# Shaping a minibinder for a flavodoxin domain

A tryptophan on a β-strand is the most distinctive residue of this site on a flavodoxin domain-containing protein from Eubacteriales. Every structure and outcome here is a computer prediction, and none comes from an experiment.

Target sequence: MILYFTGTGNSRHIANRIAAATGDTVTDIGARIKAGDTSAVVTDGKAVFVTPTYAWRIPKIVENWIRAVDFDGAEKAWFVMDCGGEIGNAAKYNRRLCADKGIAYMGTA

Starting minibinder, 81 residues: QEKKRRVRRLESEDFIFKIILEPAEDDDRDYEIDFEVRAKNPNSIDKRIDVKIELAELLIKAPPTEESLEEIYKIAKKLLQ

Here is the predicted structure of the unmutated complex.
Amino acid sequence: MILYFTGTGNSRHIANRIAAATGDTVTDIGARIKAGDTSAVVTDGKAVFVTPTYAWRIPKIVENWIRAVDFDGAEKAWFVMDCGGEIGNAAKYNRRLCADKGIAYMGTA
Amino acid sequence: QEKKRRVRRLESEDFIFKIILEPAEDDDRDYEIDFEVRAKNPNSIDKRIDVKIELAELLIKAPPTEESLEEIYKIAKKLLQ
């Protein structure tokens, strides 16, 4: 499953391209947040989070939403971040988030 | 045998690719895999996103084995040219 949050549309574009290549479904995190929807998300074992980069991290509102939601069946997670090139300390924060959720951190791009 | 953090770097005329391998704590995978793609000049900024997306697709689809990493690295060399 590909899950995205977008500010300008770039993360949606990236998410749609990844989903087309992998055959995965796409979930709009921004729509879920706006609706106040923290209900469980059912996955096939894989979660790919596609987000912009705010201050070398995924947006805090997205992180808070991920922490509030049960990702049913999720075993592995990847992060694809829309940034100017360097991921900086983003991997450290994403690894911590996965550990807190009990999901295997696979990497940040 | 002890797994260690590794950093591999490719540079082309237009791009810098950096792959960071962190030893995974469980037995089901060898590494956590981070990567960066940076454009070296303004003319390459748009193409950087395309290169990044293709490499991310390979990373997500490939098993986390040493053989898969070498294949990803070879493909990265071609894409960065």
């Amino acid at each position: 499953m590909i899950l995205y949050f977008t500010g300008t549309g770039n993360s949606r574009h990236i998410a749609n391209r990844i989903a087309a290549a992998t055959g995965d479904t796409v979930t709009d995190i921004g729509a879920r947040i706006k609706a106040g929807d923290t209900s469980a998300v059912v996955t096939d074992g894989k979660a790919v989070f596609v987000t912009p980069t705010y201050a070398w991290r995924i947006p805090k509102i997205v992180e808070n939403w991920i922490r509030a939601v049960d990702f049913d069946g999720a075993e592995k997670a990847w992060f694809v971040m829309d940034c100017g090139g360097e991921i900086g300390n983003a991997a450290k924060y994403n690894r911590r988030l996965c550990a807190d959720k009990g999901i295997a951190y696979m990497g940040t791009a | 045998q002890e797994k260690k953090r590794r950093v591999r770097r490719l540079e082309s005329e237009d791009f810098i690719f950096k792959i960071i391998l962190e030893p995974a704590e469980d037995d089901d995978r060898d590494y956590e895999i981070d990567f960066e793609v940076r454009a070296k000049n303004p003319n390459s900024i748009d193409k950087r996103i395309d290169v990044k997306i293709e490499l991310a697709e390979l990373l997500i689809k490939a098993p986390p084995t040493e053989e898969s990493l070498e294949e990803i690295y070879k493909i990265a060399k071609k894409l960065l040219q």

The binder's third strand pairs with the backbone of target Met106 and Thr108, while its first helix lies against target Ile14, Arg17, Ala21 and Trp78. Each round mutates the working design, meaning the best binder so far, and is compared with it. Mutated positions always belong to the binder.

## Round 1

What follows from changing glutamate 32 to phenylalanine, phenylalanine 35 to glutamine, glutamate 36 to isoleucine and leucine 59 to valine?

Predicted affinity is far lower, and the starting design stays. The original residues supply a salt bridge to target Arg95, hydrogen bonds to the target backbone at Thr108 and Ile87, and packing against target Trp78. The variant cannot be placed reliably, so which losses matter is unknown.

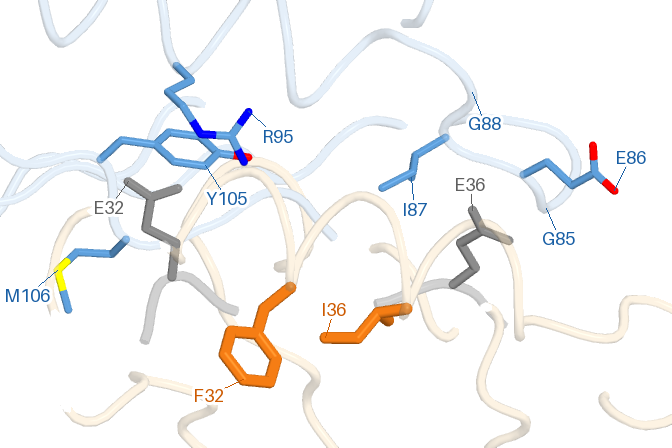
Glutamate 36 to isoleucine and glutamate 32 to phenylalanine are overlaid on the earlier pose, with old side chains gray, new ones orange and target residues, including Ile87 and Arg95, blue. These views use one predicted model apiece and draw its polar contacts as dashes; only those that persist from model to model count as bonds in the text.

## Round 2

How does the binder fare with phenylalanine 35 to tyrosine, glutamate 57 to alanine, lysine 61 to arginine and proline 64 to glutamate?

It is a poorer predicted binder and is set aside. Positions 35, 61 and 64 keep their partners, but the small alanine gives up packing against target Ile18 and Ala21. That loss may contribute, though it is not isolated.

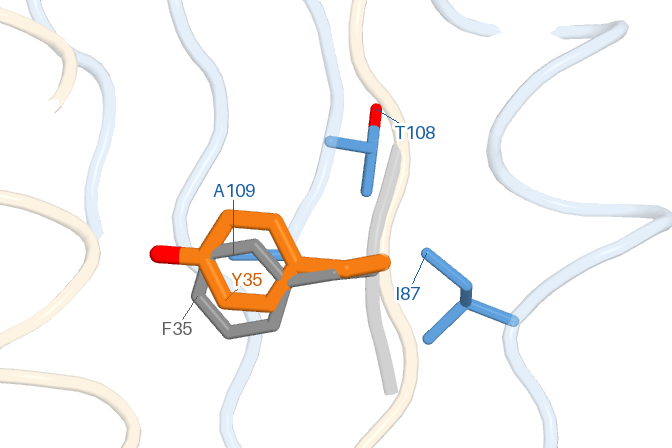
Phenylalanine 35 to tyrosine is shown with target Ile87, Thr108 and Ala109.

## Round 3

What about isoleucine 33 to proline, phenylalanine 35 to leucine, arginine 38 to tyrosine and leucine 59 to threonine?

The modelled interface deteriorates, so none is kept. Proline, which has no amide hydrogen, loses the backbone bond to target Met106. The salt bridge from position 38 to target Glu86 also goes, and threonine only grazes target Trp78.

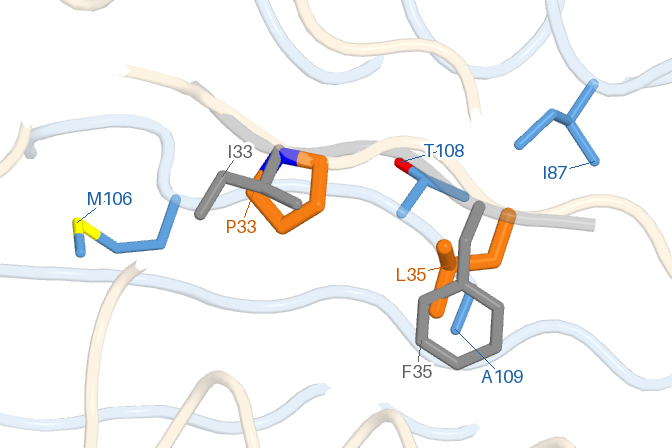
Phenylalanine 35 to leucine and isoleucine 33 to proline appear with target Met106 and Thr108.

## Round 4

What does leucine 69 to phenylalanine do in the second helix?

It is predicted to be helpful and joins the working design. Neither residue touches the target steadily, so the effect is presumably indirect. Binder Arg48 gains a salt bridge to target Asp82, and binder Ala56 and Ile60 settle against target Val80 and Ile18, although binder Asp34 loses its bridge to target Arg95.

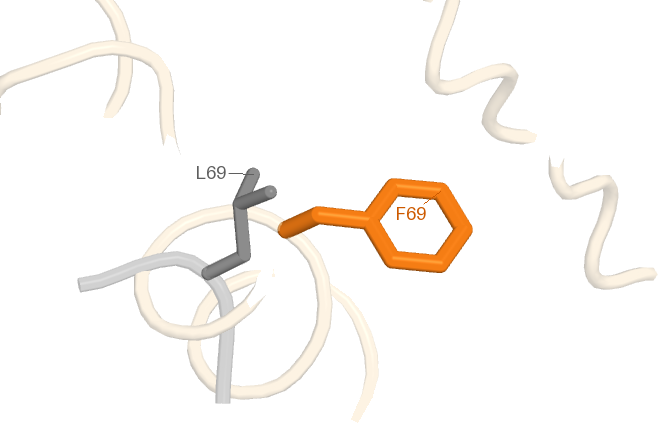
Leucine 69 to phenylalanine is shown with no target residue near enough to draw.

## Round 5

How does a charge reversal, lysine 61 to glutamate, play out?

Predicted affinity is about the same, and lysine stays. Glutamate still rests against target Thr22 but loses the hydrogen bond and packing with target Ala21, suggesting that these contribute little.

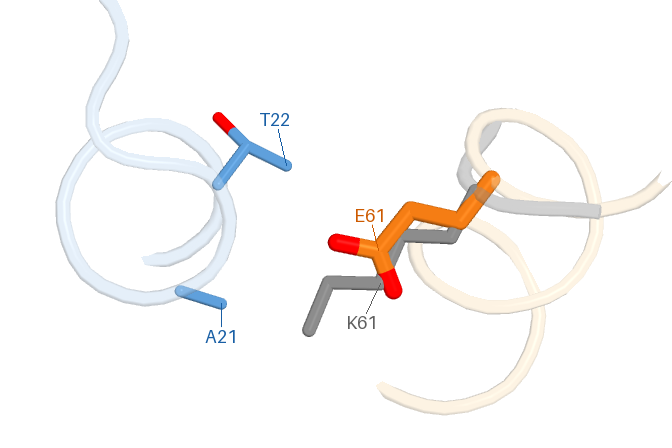
Lysine 61 to glutamate appears beside target Ala21 and Thr22.

## Round 6

What comes of lysine 18 to glutamine with glutamate 71 to arginine?

The variant is superior by the score, and both mutations carry forward. Glutamine, on the second strand, just brushes target Ile87 where lysine has no lasting contact, and position 71 has no steady partner either way. The contacts do not explain the gain.

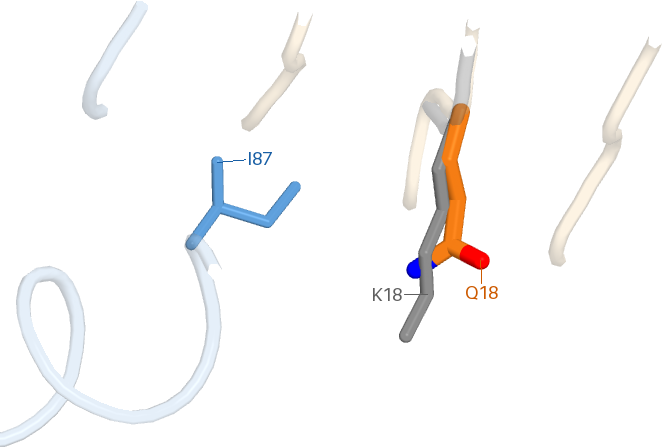
Lysine 18 to glutamine is drawn with target Ile87.

## Round 7

Where do glutamate 32 to aspartate, glutamate 36 to methionine, lysine 61 to glutamine and lysine 74 to glutamate lead?

They are predicted to be harmless but are not adopted. Aspartate preserves the salt bridge to target Arg95. Methionine and glutamine give up hydrogen bonds yet still lie against target Ile87 and Thr22, respectively, while position 74 stays off the interface.

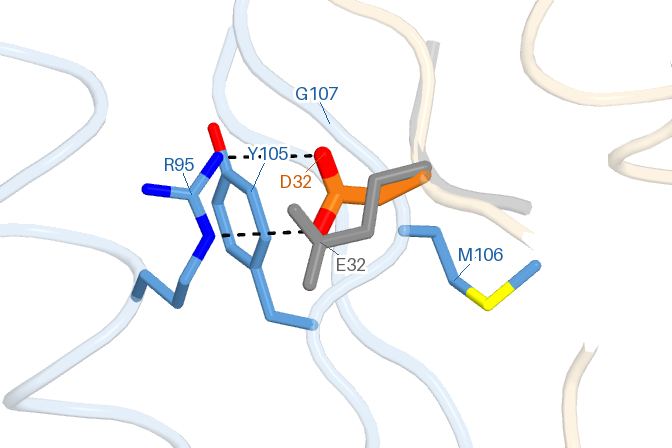
Glutamate 32 to aspartate is shown with target Arg95, Tyr105 and Met106.

## Round 8

What is the effect of glutamate 36 to methionine, lysine 52 to leucine, glutamate 57 to isoleucine and serine 68 to threonine?

The modelled interface improves, and all four enter the working design. Leucine trades lysine's hydrogen bonds to the target backbone for packing against target Val80 and Ala109. Isoleucine reaches target Ile18 as well as Ala21, methionine stays on target Ile87, and position 68 makes no steady contact. Nonpolar side chains probably suit these patches because burying a charge is costly, but no single mutation can take the credit.

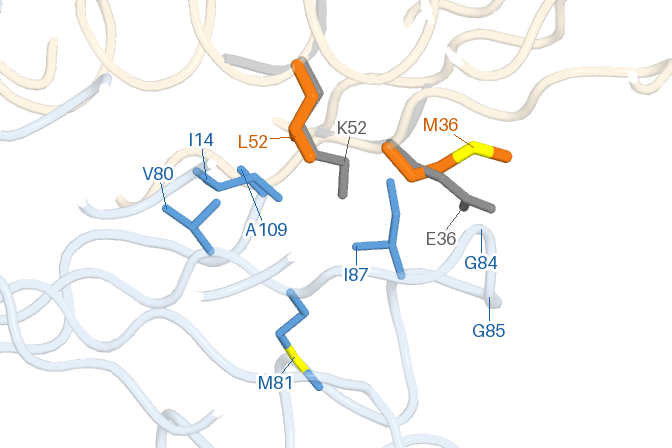
Lysine 52 to leucine and glutamate 36 to methionine appear with target Val80, Ile87 and Ala109.

## Round 9

How do glutamate 32 to threonine and tyrosine 73 to serine fare?

The score is essentially level, so the working design stands. Threonine replaces the salt bridge to target Arg95 with a hydrogen bond, suggesting that a neutral polar partner suffices. Position 73 lies outside the interface.

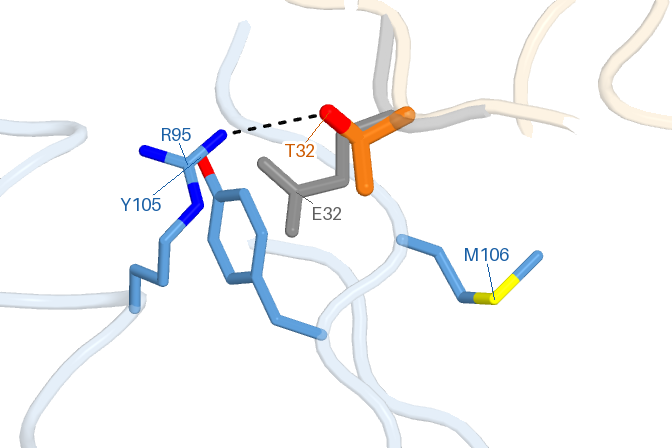
Glutamate 32 to threonine is drawn with target Arg95, Tyr105 and Met106.

## Round 10

What happens with phenylalanine 35 to leucine, arginine 38 to lysine, arginine 48 to glycine and leucine 59 to threonine?

This is a much poorer predicted binder and is dropped. Glycine removes the salt bridge to target Asp82 and may loosen the first helix. Threonine keeps a backbone hydrogen bond to target Trp78 but no longer packs against it. Contacts at positions 35 and 38 change little.

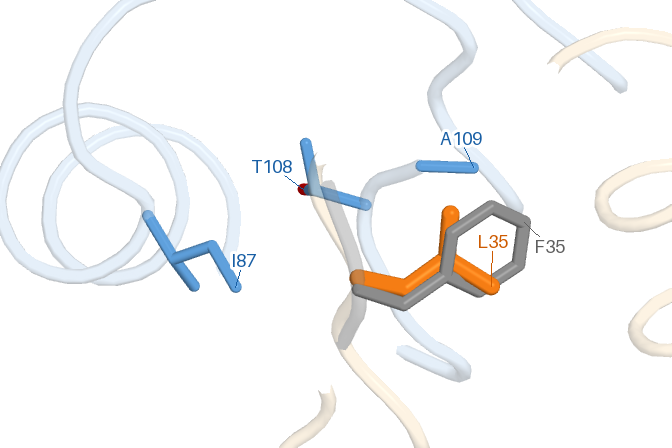
Phenylalanine 35 to leucine appears with target Ile87, Thr108 and Ala109.

## Round 11

What results from aspartate 14 to asparagine, glutamate 32 to aspartate, leucine 58 to isoleucine and leucine 59 to methionine?

Predicted affinity hardly moves, and nothing is carried forward. The bridge to target Arg95 survives, and methionine covers target Trp78 while extending to Thr108 and Ala109. Positions 14 and 58 have no lasting target partners.

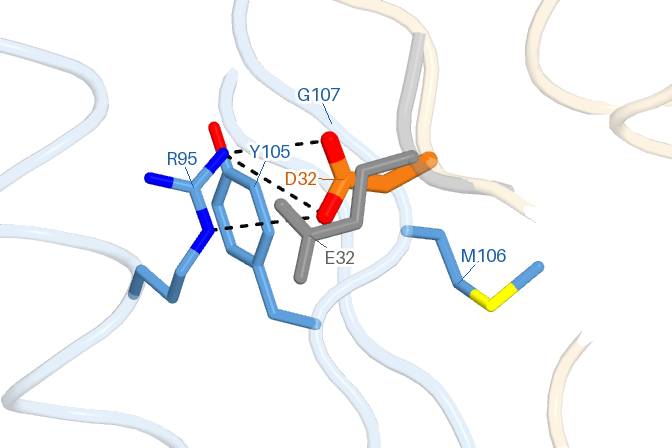
Glutamate 32 to aspartate is seen beside target Arg95, Tyr105 and Met106.

## Round 12

How does the design respond to arginine 38 to lysine and isoleucine 53 to arginine?

The pair is predicted to be harmful and is discarded. Position 53 loses its packing against target Ile14 and brings a positive charge close to target Arg17, whose salt bridge with binder Asp50 disappears. Repulsion is a plausible cause, since position 38 has only glancing contacts to lose.

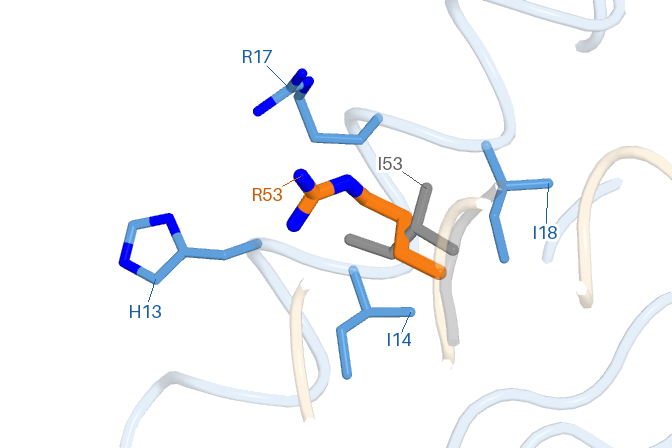
Isoleucine 53 to arginine is shown with target Ile14, Arg17 and Ile18.

## Round 13

What do isoleucine 20 to methionine, isoleucine 33 to tyrosine, isoleucine 49 to threonine and isoleucine 60 to tyrosine do together?

By the score, the variant is far inferior, and the isoleucines stay. At position 60, tyrosine loses contact with target Trp78 and reaches toward target Asp24 and Lys46, where new hydrogen bonds form. The other positions keep or add contacts, so a poorly fitting ring at 60 is one possible explanation.

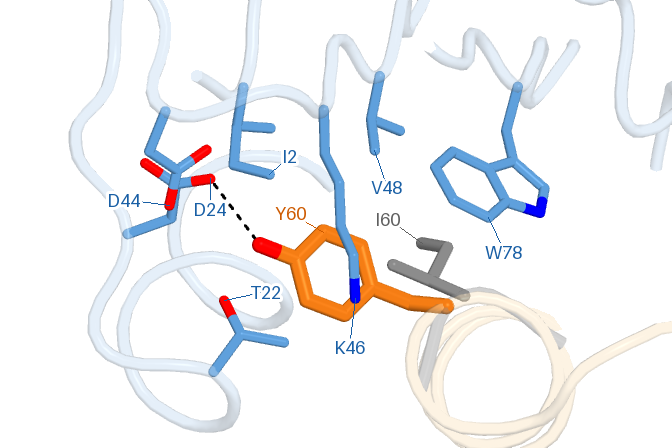
Isoleucine 60 to tyrosine appears among target Asp24, Lys46, Val48 and Trp78.

## Round 14

What follows from isoleucine 20 to leucine, tyrosine 31 to lysine, isoleucine 33 to glutamate and phenylalanine 35 to leucine?

Predicted affinity is much lower, and the working design is retained. The original residues touch target Ile87 and pair with target Met106 and Thr108, but the variant has no dependable placement. New charges on the third strand might disturb the binder's own fold.

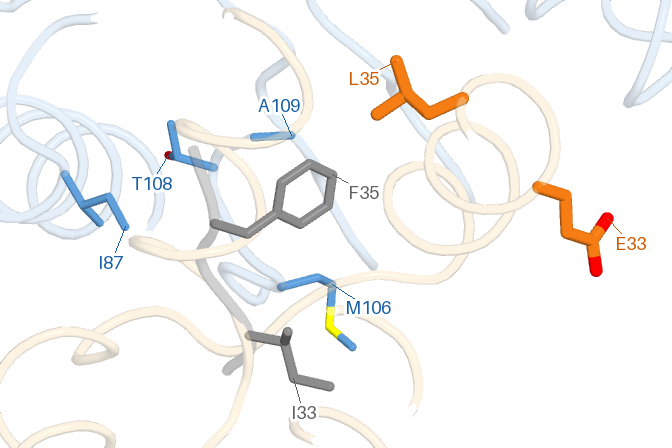
Phenylalanine 35 to leucine and isoleucine 33 to glutamate are overlaid on the earlier pose beside target Met106 and Thr108.

## Round 15

What about aspartate 26 to glutamine with isoleucine 49 to threonine?

The pair is predicted to be harmless, though neither is kept. Threonine nestles against target Ile14, which isoleucine only skims, and loop position 26 makes no steady contact. The same threonine is therefore unlikely to explain round 13 by itself.

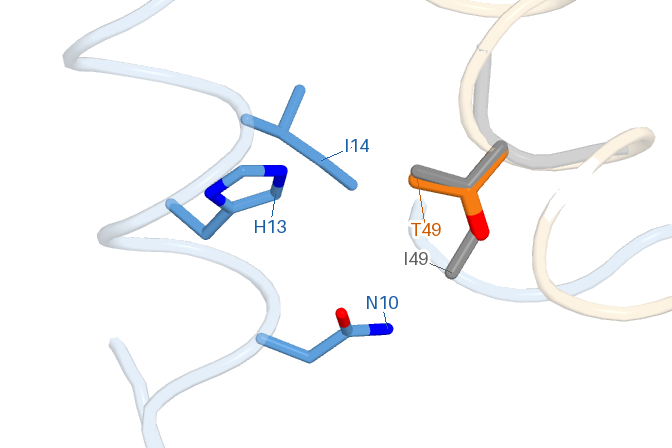
Isoleucine 49 to threonine is drawn with target Asn10, His13 and Ile14.

## Round 16

How do glutamate 32 to aspartate, asparagine 41 to serine, isoleucine 49 to methionine and proline 64 to alanine play out?

The result is a comparable predicted binder, leaving the working design unchanged. Methionine adds packing against target Asn10 and Ile14, while alanine nearly loses touch with target Met106, and these effects may offset each other. Aspartate holds target Arg95, and position 41 remains uninvolved.

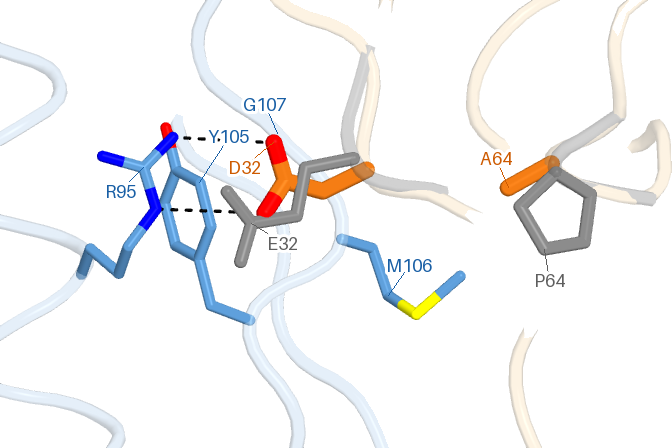
Glutamate 32 to aspartate and proline 64 to alanine appear with target Arg95 and Met106.

## Round 17

What comes of glutamate 32 to lysine, isoleucine 33 to phenylalanine, arginine 48 to tyrosine and leucine 59 to phenylalanine?

The modelled interface deteriorates sharply, and the set is rejected. Positions 32 and 48 lose their salt bridges to target Arg95 and Asp82, and position 33 loses its backbone bond to target Met106. Broader packing around target Trp78 by the ring at 59 apparently cannot compensate.

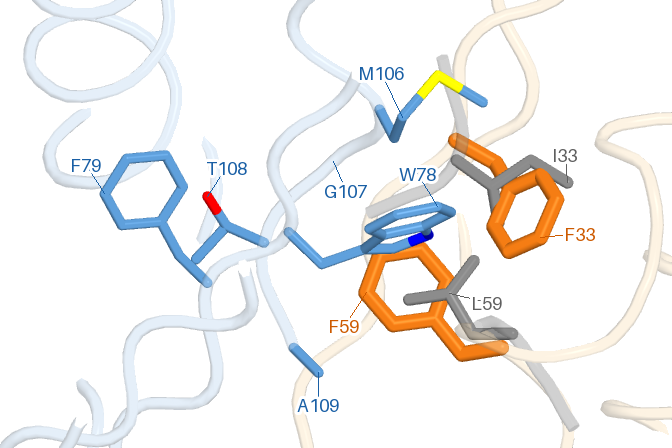
Leucine 59 to phenylalanine and isoleucine 33 to phenylalanine are shown with target Trp78, Met106 and Thr108.

## Round 18

What does leucine 59 to methionine do on its own?

Predicted affinity is about unchanged, so leucine remains. Methionine keeps the packing against target Trp78 while the backbone hydrogen bond to it lapses, suggesting that either nonpolar side chain covers the ring adequately.

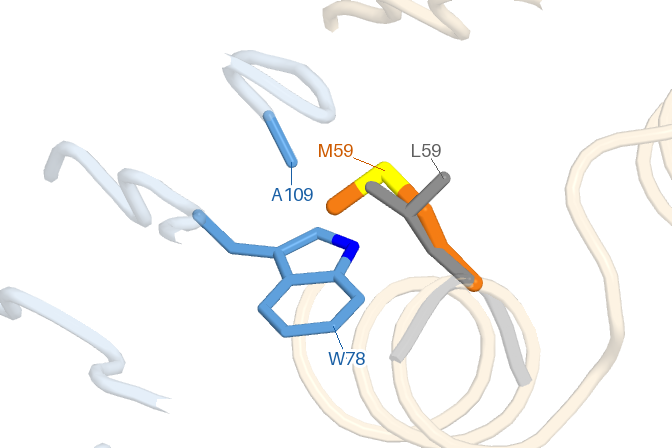
Leucine 59 to methionine is seen with target Trp78 and Ala109.

## What the target wants

The best design is the one from round 8, which also carries the mutations of rounds 4 and 6. It is a far better predicted binder than the start, with a confidently modelled interface.

Final sequence: QEKKRRVRRLESEDFIFQIILEPAEDDDRDYEIDFMVRAKNPNSIDKRIDVLIELAILLIKAPPTEETFERIYKIAKKLLQ

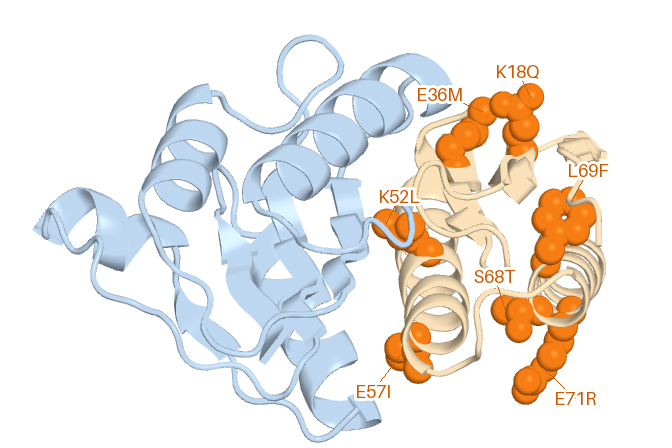
The final complex shows the target in pale blue and the binder in pale orange, with side chains that differ from the start as orange spheres.

The predictions favor a binder strand whose Ile33 and Phe35 pair with the backbone of target Met106 and Thr108. Every variant altering either position scores lower, although always alongside other mutations. Nearby, binder position 32 accepts glutamate, aspartate or threonine opposite target Arg95, and binder Gln18, Ile20 and Met36 gather around target Ile87.

Along the first helix, the predictions favor aliphatic side chains: leucine at 52 against target Val80, isoleucines at 53 and 57 against target Ile14 and Ile18, and leucine or methionine at 59 with isoleucine at 60 against target Trp78. Binder Arg48 and Asp50 add complementary charges for target Asp82 and Arg17, while positions 49 and 61 tolerate variety.

Judging from combined mutations, the predictions disfavor proline or new charges in the pairing strand, positive residues facing target Arg17 or Arg95, glycine or tyrosine at 48, short side chains at 59 and tyrosine at 60.